User: A tryptophan sits on a strand at this site, along with a phenylalanine and acidic residues on a helix. The target is a DUF4255 domain-containing protein from Streptomyces, possibly one domain of it, and the design is a 66-residue minibinder.

Target: MTATGTPFDVSAVLAAVDDLLGMSVPSSGPTAWEPGQAEGWSASHGDGFRLRLLWKSRAYTEVPGSERDAAREEAAEYLAALKETLDERWGEHRVVGMGAFARGEVDEESVPPLFDELRTFALYEDLLVWGPVGSDHGPRWVAVTVGQCDEGAPHLMVAGVSAVPIEELPGG

Starting binder: EMLDILKDFIVKVARKNGIDPEKVKEDIKDLDVDQLKSYLMSLPIKEPEEQVTRFDILVQLWGPDN

Co-folded model of the target and the binder:
Amino acid sequence: MTATGTPFDVSAVLAAVDDLLGMSVPSSGPTAWEPGQAEGWSASHGDGFRLRLLWKSRAYTEVPGSERDAAREEAAEYLAALKETLDERWGEHRVVGMGAFARGEVDEESVPPLFDELRTFALYEDLLVWGPVGSDHGPRWVAVTVGQCDEGAPHLMVAGVSAVPIEELPGG
Amino acid sequence: EMLDILKDFIVKVARKNGIDPEKVKEDIKDLDVDQLKSYLMSLPIKEPEEQVTRFDILVQLWGPDN
């Protein structure tokens, strides 16, 4: 297997979250993408939010199912490590479910730009959310999640920051 | 799977440009990656070159490593 994924480094990931909190978020306008060197995408920003790639695994397209299962467990352990540190920093997280959104059972006109961008990357797993947390630009809500669009695809771990509360979308 | 993501992206682009998302879903139902890209290029949308670039980035992001 090629080693195109990055190793998970919780300290680097935490630094990326801190950097994200230190940035302003746009108050209006369309979503824009920021290029990553090898990845093509590293971050997005738009009306009221920023979204950043924290970690990307290798792909698992030509490996046994047991190796894919181990990879999913490993990604979950990485998210748990990040979660534990952020819980210590900001208090216990909330879980925001994405099920209704994943099934298309939402009012499209009420979809926040952050959720619309998570949909672009097929990130429909539960969001771990903290907030409000303080920043130089006012209160922020922070979300982290890890997901995979299918069994052979890389796992993507992302962080989002929002200028408004991150809430579970009502069913459509 | 990647094909579903690409279809969802095209529907999202269409919706943002006032194009009927249900018509687009039907139009793209059986298309492969190359046909989806051609379909996206044909839509009357804002910044079509940027959207095609994003389509290509999504293909690369989720595709197998070299």

How do they meet?

Reply: The binder's fourth helix lies against target Trp33, Phe121 and Leu156, while its first helix offers basic side chains to target Glu108, Asp116 and Glu117. None of these binders has been made or assayed, so structures and outcomes alike are predictions. Each step is compared with the best design so far.

User: Binder Leu61 rests against target Lys56, Phe121 and Leu156, with a backbone hydrogen bond to that lysine, and binder Gly63 grazes target Ala59. Is Leu61Pro+Gly63Gln a gain-of-affinity change?

Reply: No, predicted affinity falls sharply, and no reliable pose emerges. Proline probably distorts the fourth helix, although the glutamine may contribute. The starting design stays.

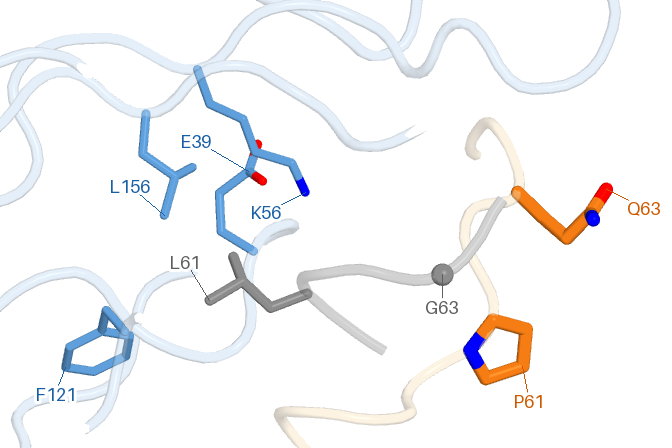
Binder Leu61Pro+Gly63Gln is laid onto the earlier pose, with old side chains gray, new ones orange, and target Glu39, Lys56, Phe121 and Leu156 blue. Each close-up shows one of several predicted models, with close polar atoms joined by dashes; the description keeps to bonds found in a majority of the models.

User: Binder Glu1 touches target Asp150, binder Ile5 meets target Ala122 and Cys149, and binder Arg54 lies on target Trp33 while hydrogen-bonding to the target's Thr31 backbone. With binder Leu61 replaced too, does Glu1Asn+Ile5Leu+Arg54Glu+Leu61Glu strengthen or weaken the complex?

Reply: It weakens the modelled complex. The binder sits differently, and none of the new residues keeps a steady contact. A carboxylate plausibly suits the leucine's hydrophobic site poorly, but no replacement is isolated.

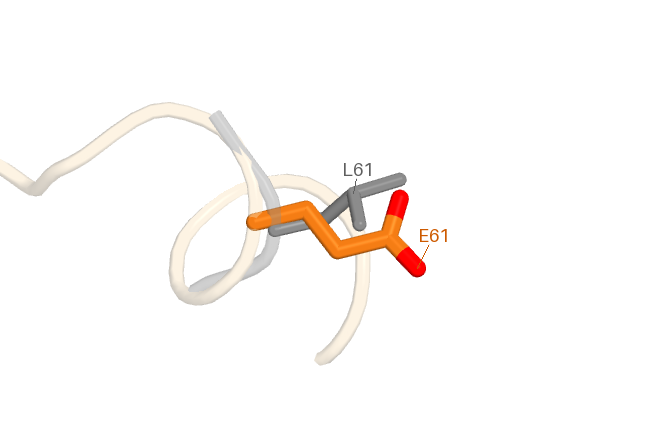
Binder Leu61Glu is shown with the old binder laid onto the new pose and no target residue near enough to draw.

User: Binder Arg15 forms a salt bridge with target Glu108, but also lies near the positive target Arg119. Can you tell me whether Arg15Gln damages the interface?

Reply: Yes, predicted binding suffers, and the binder's placement becomes uncertain. The salt bridge seems to be worth more than any relief from the neighbouring like charge.

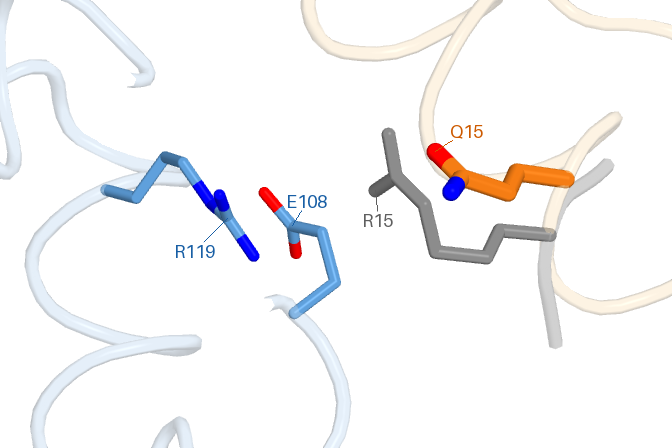
Binder Arg15Gln is shown with target Glu108 and Arg119.

User: Binder Lys12 pairs with target Asp116 and Glu117, and hydrogen-bonds to target Thr120 and the Asp116 backbone. Should I expect Lys12Gly+Arg15Leu+Arg54His+Leu61Met, which also alters contact residues we have met, to boost binding?

Reply: No, expect a steep decline, with no dependable pose. Stripping positive charges from a binder facing acidic residues is a likely cause, and glycine may also loosen the first helix.

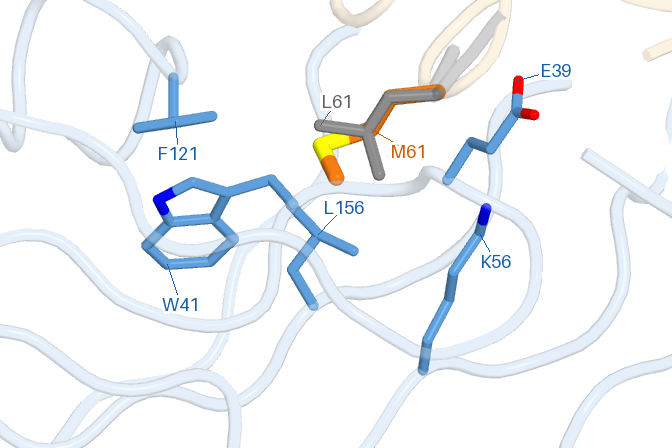
Binder Leu61Met is shown among target Trp41, Lys56, Phe121 and Leu156.

User: Binder Arg15 pairs with target Glu108, and binder Lys16 with target Asp116. Does Arg15Lys+Lys16Thr make the association less stable?

Reply: Yes, the computed association is less stable. Binder Lys15 only brushes target Glu108, Thr16 has no lasting partner, and binder Lys12 loses its bond to the target's Asp116 backbone. Lysine may lack arginine's reach, though the missing salt bridge at position 16 could equally explain the decline.

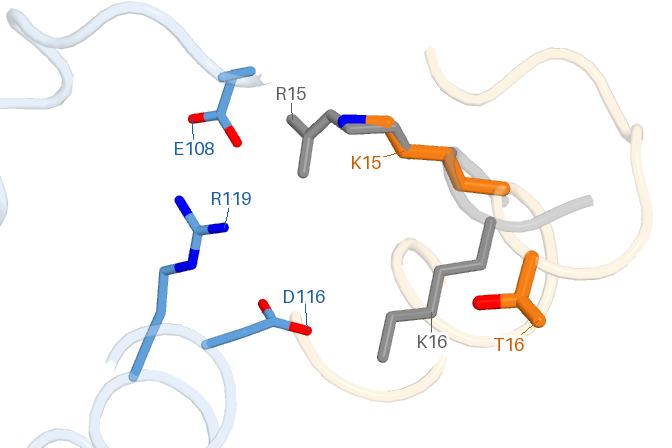
Binder Arg15Lys+Lys16Thr is shown with target Glu108, Asp116 and Arg119.

User: Binder Lys12 holds target Asp116, Glu117 and Thr120, while binder Arg54 holds target Thr31 and Trp33. Would you expect Lys12Val+Arg54Ala to destabilise the complex?

Reply: Yes, severe destabilisation is predicted, and the binder cannot be placed with confidence. Short nonpolar side chains cannot supply those polar bonds, so both helices probably lose an anchor.

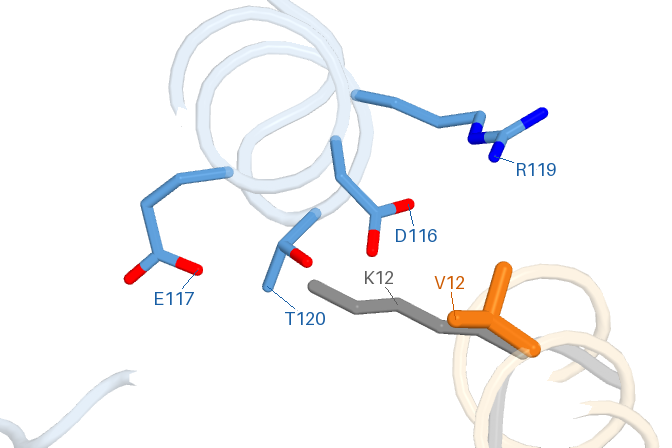
Binder Lys12Val is shown beside target Asp116, Glu117, Arg119 and Thr120.

User: Still in the starting design, binder Ile57 sits against target Trp33 and Gly40. Is Ile57Met a gain-of-affinity replacement?

Reply: Yes, predicted affinity improves, and Met57 is carried forward. It keeps those partners and adds target Pro35 and Trp41. Binder Gln60 now engages target Gly40 and Lys56, and binder Leu61 reaches target Trp41, although binder Lys12 loses part of its hold on target Asp116 and its salt bridge to Glu117. A longer, unbranched side chain seems to fit better along these strands.

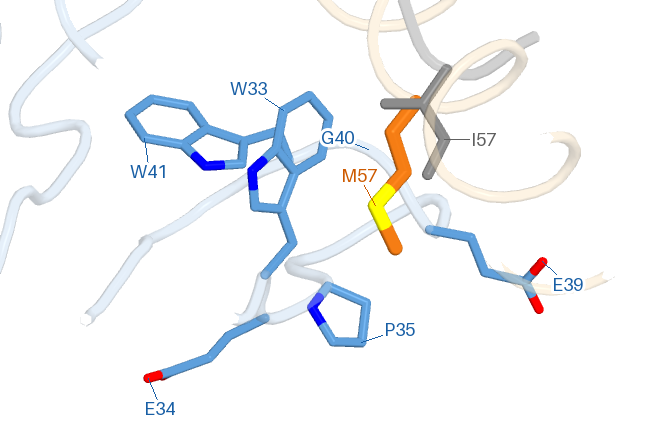
Binder Ile57Met is shown with target Trp33, Pro35, Gly40 and Trp41.

User: Binder Leu58 contacts target Trp33 and Phe121, while binder Gln60 touches target Gly40 and bonds through its backbone to target Lys56. Does Leu58Trp+Gln60Asp strengthen or weaken the complex?

Reply: It greatly weakens the predicted complex, leaving no trustworthy pose. Tryptophan may be too bulky beside the target's aromatic rings, and aspartate may be repelled by target Glu39.

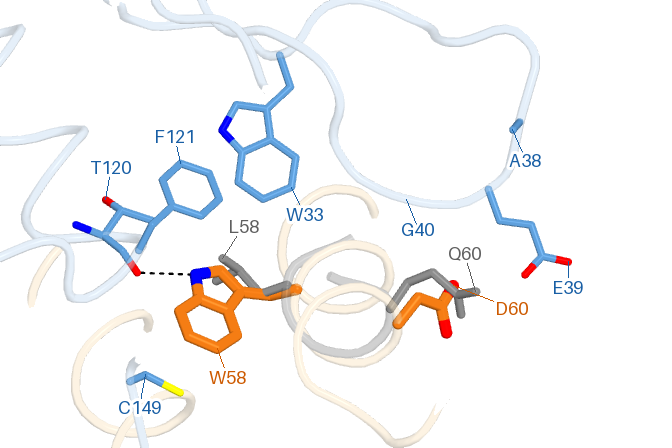
Binder Leu58Trp+Gln60Asp is shown with target Trp33, Glu39, Gly40 and Phe121.

User: Binder Glu1 now only skims target Cys149 and Asp150. Can you tell me whether Glu1Ser damages the interface?

Reply: No, it is predicted to benefit binding, and it is kept. Binder Ser1 makes a backbone-to-backbone hydrogen bond with target Cys149. Since that bond does not use the hydroxyl, the likely explanation is that a small, uncharged side chain lets the terminus settle beside the negative target Asp150.

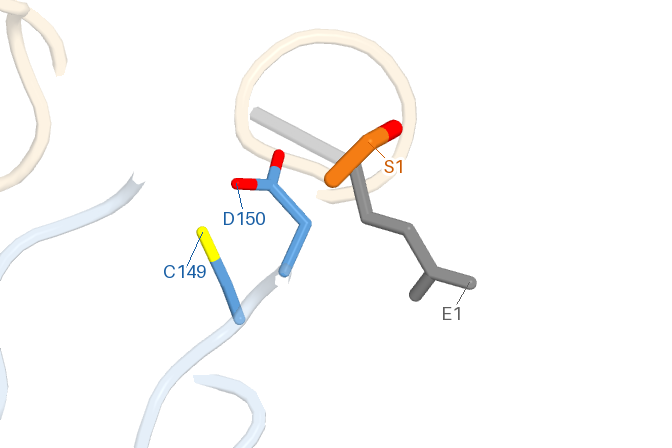
Binder Glu1Ser is shown next to target Cys149 and Asp150.

User: Binder Gln60 still meets target Gly40 and Lys56, and binder Asn66 just reaches target Thr4. Should I expect Gln60Asn+Asn66Tyr to boost binding?

Reply: Yes, a boost is predicted, and both replacements go forward. Binder Asn60 lies against target Glu39 and hydrogen-bonds to its backbone. Binder Tyr66 covers target Thr61, Asp150, Gly152, Ala153 and Pro154, with a hydrogen bond to the aspartate. Binder Met57 adds contact with target Glu34 and a backbone bond with target Trp41, while binder Trp62 leaves target Gln148 and Ala153. Either replacement could account for the gain.

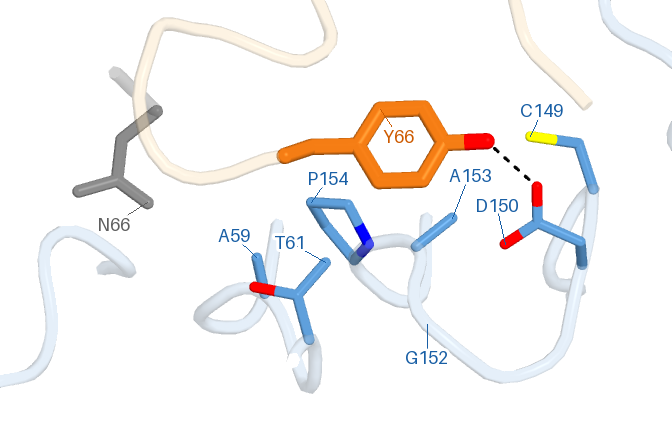
Binder Asn66Tyr is shown near target Thr61, Asp150, Gly152, Ala153 and Pro154, with the old binder laid onto the new pose.

User: Binder Ile5 touches target Ala122 and Cys149, binder Glu47 has no steady partner, and binder Trp62 meets target Cys149, Pro154 and Leu156. Does Ile5Val+Glu47Asp+Trp62Phe+Tyr66Asn, which also gives up the tyrosine's contacts, make the association less stable?

Reply: No, the computed association becomes more stable, making this the best design so far. Binder Phe62 fits against target Phe121, Cys149 and Leu156, binder Val5 keeps target Cys149, and binder Asp47 and Asn66 hold nothing steadily. Binder Lys12 regains target Glu117, while Met57 loses its latest additions. The smaller ring may nestle better beside target Phe121, but the credit cannot be assigned. The tyrosine appears dispensable in this combination.

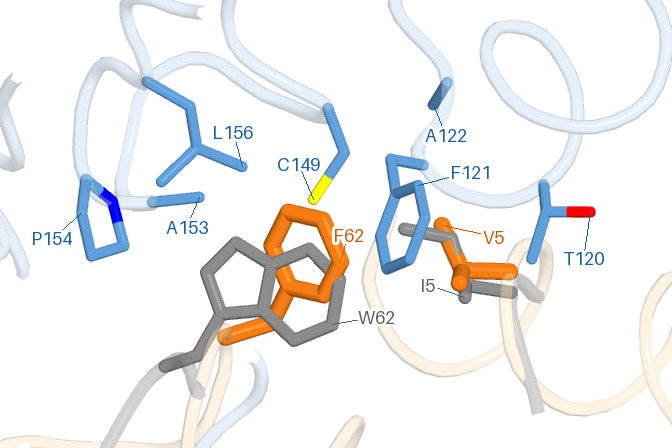
Binder Trp62Phe+Ile5Val is shown with target Phe121, Ala122, Cys149, Pro154 and Leu156.

User: Binder Asn60 bonds to the backbone of target Glu39. Would you expect Asn60Gln to destabilise the complex?

Reply: No, predicted stability stays about the same. Binder Gln60 rests on target Ala38 and Gly40 instead, perhaps trading one contact for a comparable one. Asn60 remains.

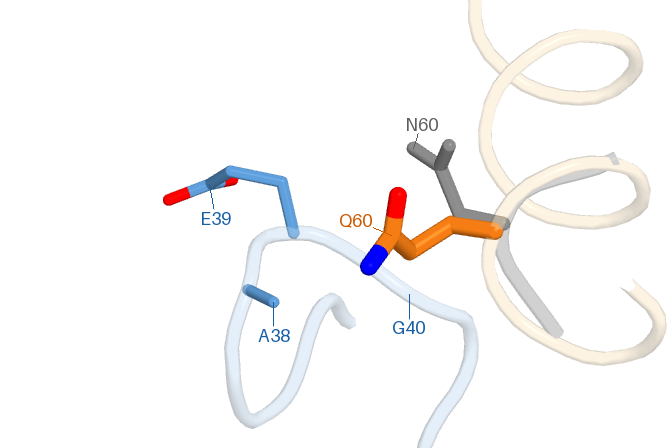
Binder Asn60Gln is shown with target Ala38, Glu39 and Gly40.

User: Binder Val5 touches target Cys149, and binder Arg54 still engages target Thr31 and Trp33. Is Val5Leu+Arg54Val a gain-of-affinity change?

Reply: No, it greatly reduces predicted affinity, and no convincing pose remains. Valine lacks both arginine's length and its hydrogen-bonding group, which may be decisive, though leucine could also crowd target Cys149.

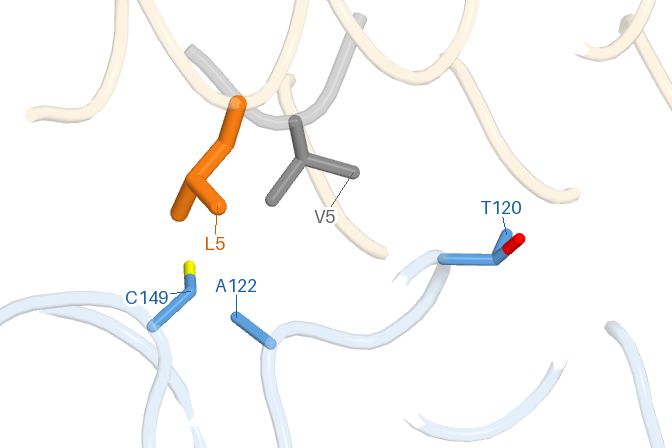
Binder Val5Leu is shown with target Thr120, Ala122 and Cys149.

User: Binder Leu58 lies against target Trp33 and Phe121, and binder Asp65 grazes target Ala3 and Ala59. Does Leu58Phe+Asp65Glu strengthen or weaken the complex?

Reply: It weakens the modelled complex severely. Binder Phe58 touches target Trp33, Thr120 and Phe121, while Glu65 finds no steady partner. Elsewhere, binder Ser1, Lys12 and Phe62 lose their links to target Cys149, Glu117 and Phe121 respectively. The ring may act as a wedge, gaining contact at the expense of the wider interface.

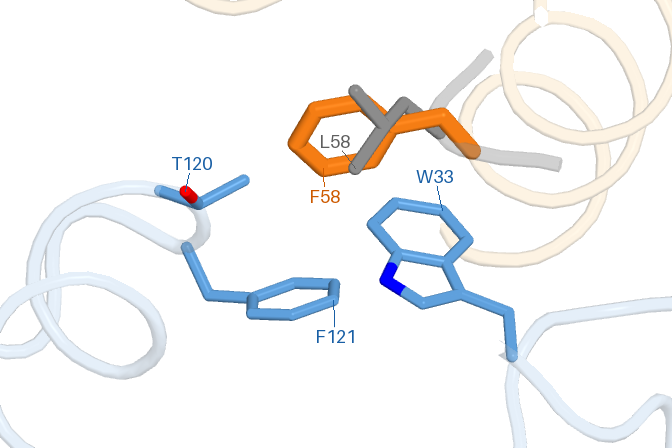
Binder Leu58Phe is shown with target Trp33, Thr120 and Phe121.

User: Starting again from that leucine against target Trp33 and Phe121, can you tell me whether Leu58Val damages the interface?

Reply: Yes, binding is expected to suffer. Binder Val58 keeps only target Trp33, and binder Phe62 also loses target Phe121. A new contact from binder Phe9 to target Trp33 and a backbone bond from binder Met57 to target Trp41 do not compensate. Valine seems too short to span both rings, whereas the aromatic replacements were probably too large.

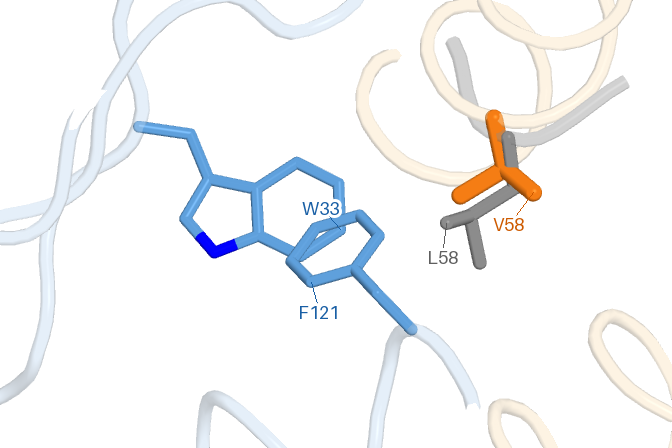
Binder Leu58Val is shown with target Trp33 and Phe121.

User: Binder Met2 brushes target Cys149 and Asp150, while binder Leu58, Leu61 and Phe62 together cover target Trp33, Trp41, Phe121, Cys149 and Leu156. Should I expect Met2Gln+Leu58Gln+Leu61Gly+Phe62Tyr to boost binding?

Reply: No, expect a large decline, without a credible pose. Removing one side chain and making its neighbours more polar probably dismantles the hydrophobic centre of the interface.

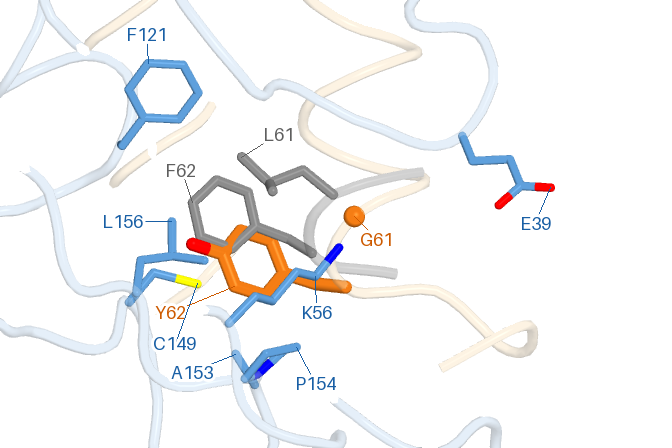
Binder Leu61Gly+Phe62Tyr is shown with target Lys56, Phe121, Cys149 and Leu156.

User: Binder Gln35, Glu49 and Asn66 have no steady partners, whereas binder Arg54 holds target Thr31 and Trp33. Does Gln35Glu+Glu49Asp+Arg54Lys+Asn66Gln make the association less stable?

Reply: No, computed stability is about the same, and the replacements are not kept. Binder Lys54 preserves both the bond to the target's Thr31 backbone and the contact with Trp33, suggesting that either long, basic side chain serves. Binder Glu35 and Asp49 stay unengaged, and Gln66 only grazes target Thr4.

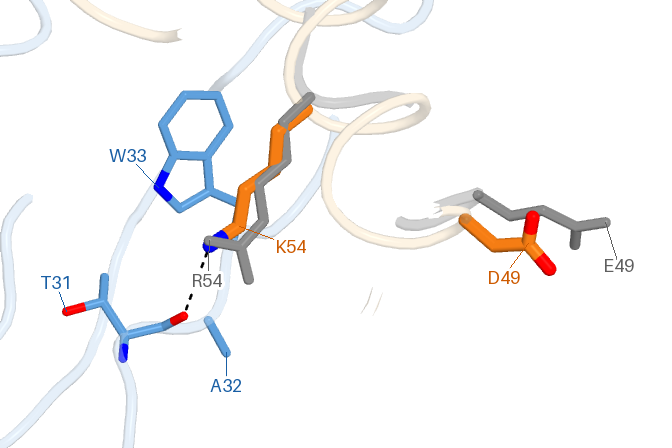
Binder Arg54Lys+Glu49Asp is shown with target Thr31, Ala32 and Trp33.

User: Which design ranks best overall?

Reply: The one carrying Glu1Ser+Ile5Val+Glu47Asp+Ile57Met+Gln60Asn+Trp62Phe, which is predicted to bind far better than the start.

Its sequence is: SMLDVLKDFIVKVARKNGIDPEKVKEDIKDLDVDQLKSYLMSLPIKDPEEQVTRFDMLVNLFGPDN

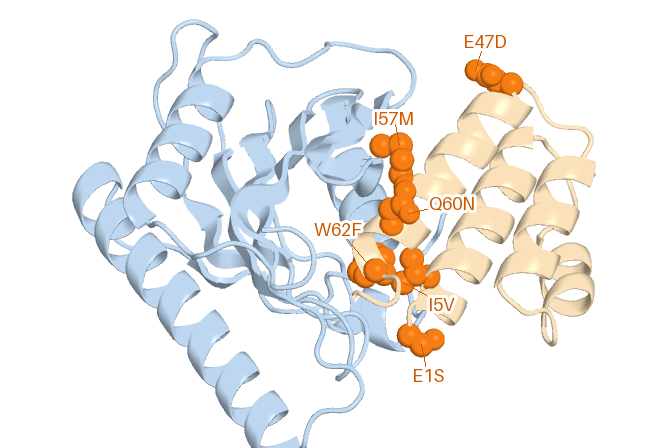
The whole final complex is shown with the target pale blue, the binder pale orange, and side chains that differ from the start as orange spheres.

User: What does this target want from a binder?

Reply: The predictions favor a closely fitted hydrophobic face on the binder's fourth helix: Met57 along target Trp33, Pro35 and Trp41, Leu58 spanning target Trp33 and Phe121, and Leu61 and Phe62 over target Phe121 and Leu156. Single replacements support the choices at 57 and 58, while the evidence at 61 and 62 comes from combinations.

Around that face, they favor arginine or lysine at binder position 54 and accept either amide at 60. At the other end of the binder, they favor Lys12, Arg15 and Lys16 facing the target's acidic residues, with a small, neutral Ser1 and a compact hydrophobic residue at 5 beside target Cys149. They argue against aromatic, shorter or polar side chains at binder position 58, against proline, glycine or an acid at 61, and against removing the basic anchors, although most of these changes appear only alongside others.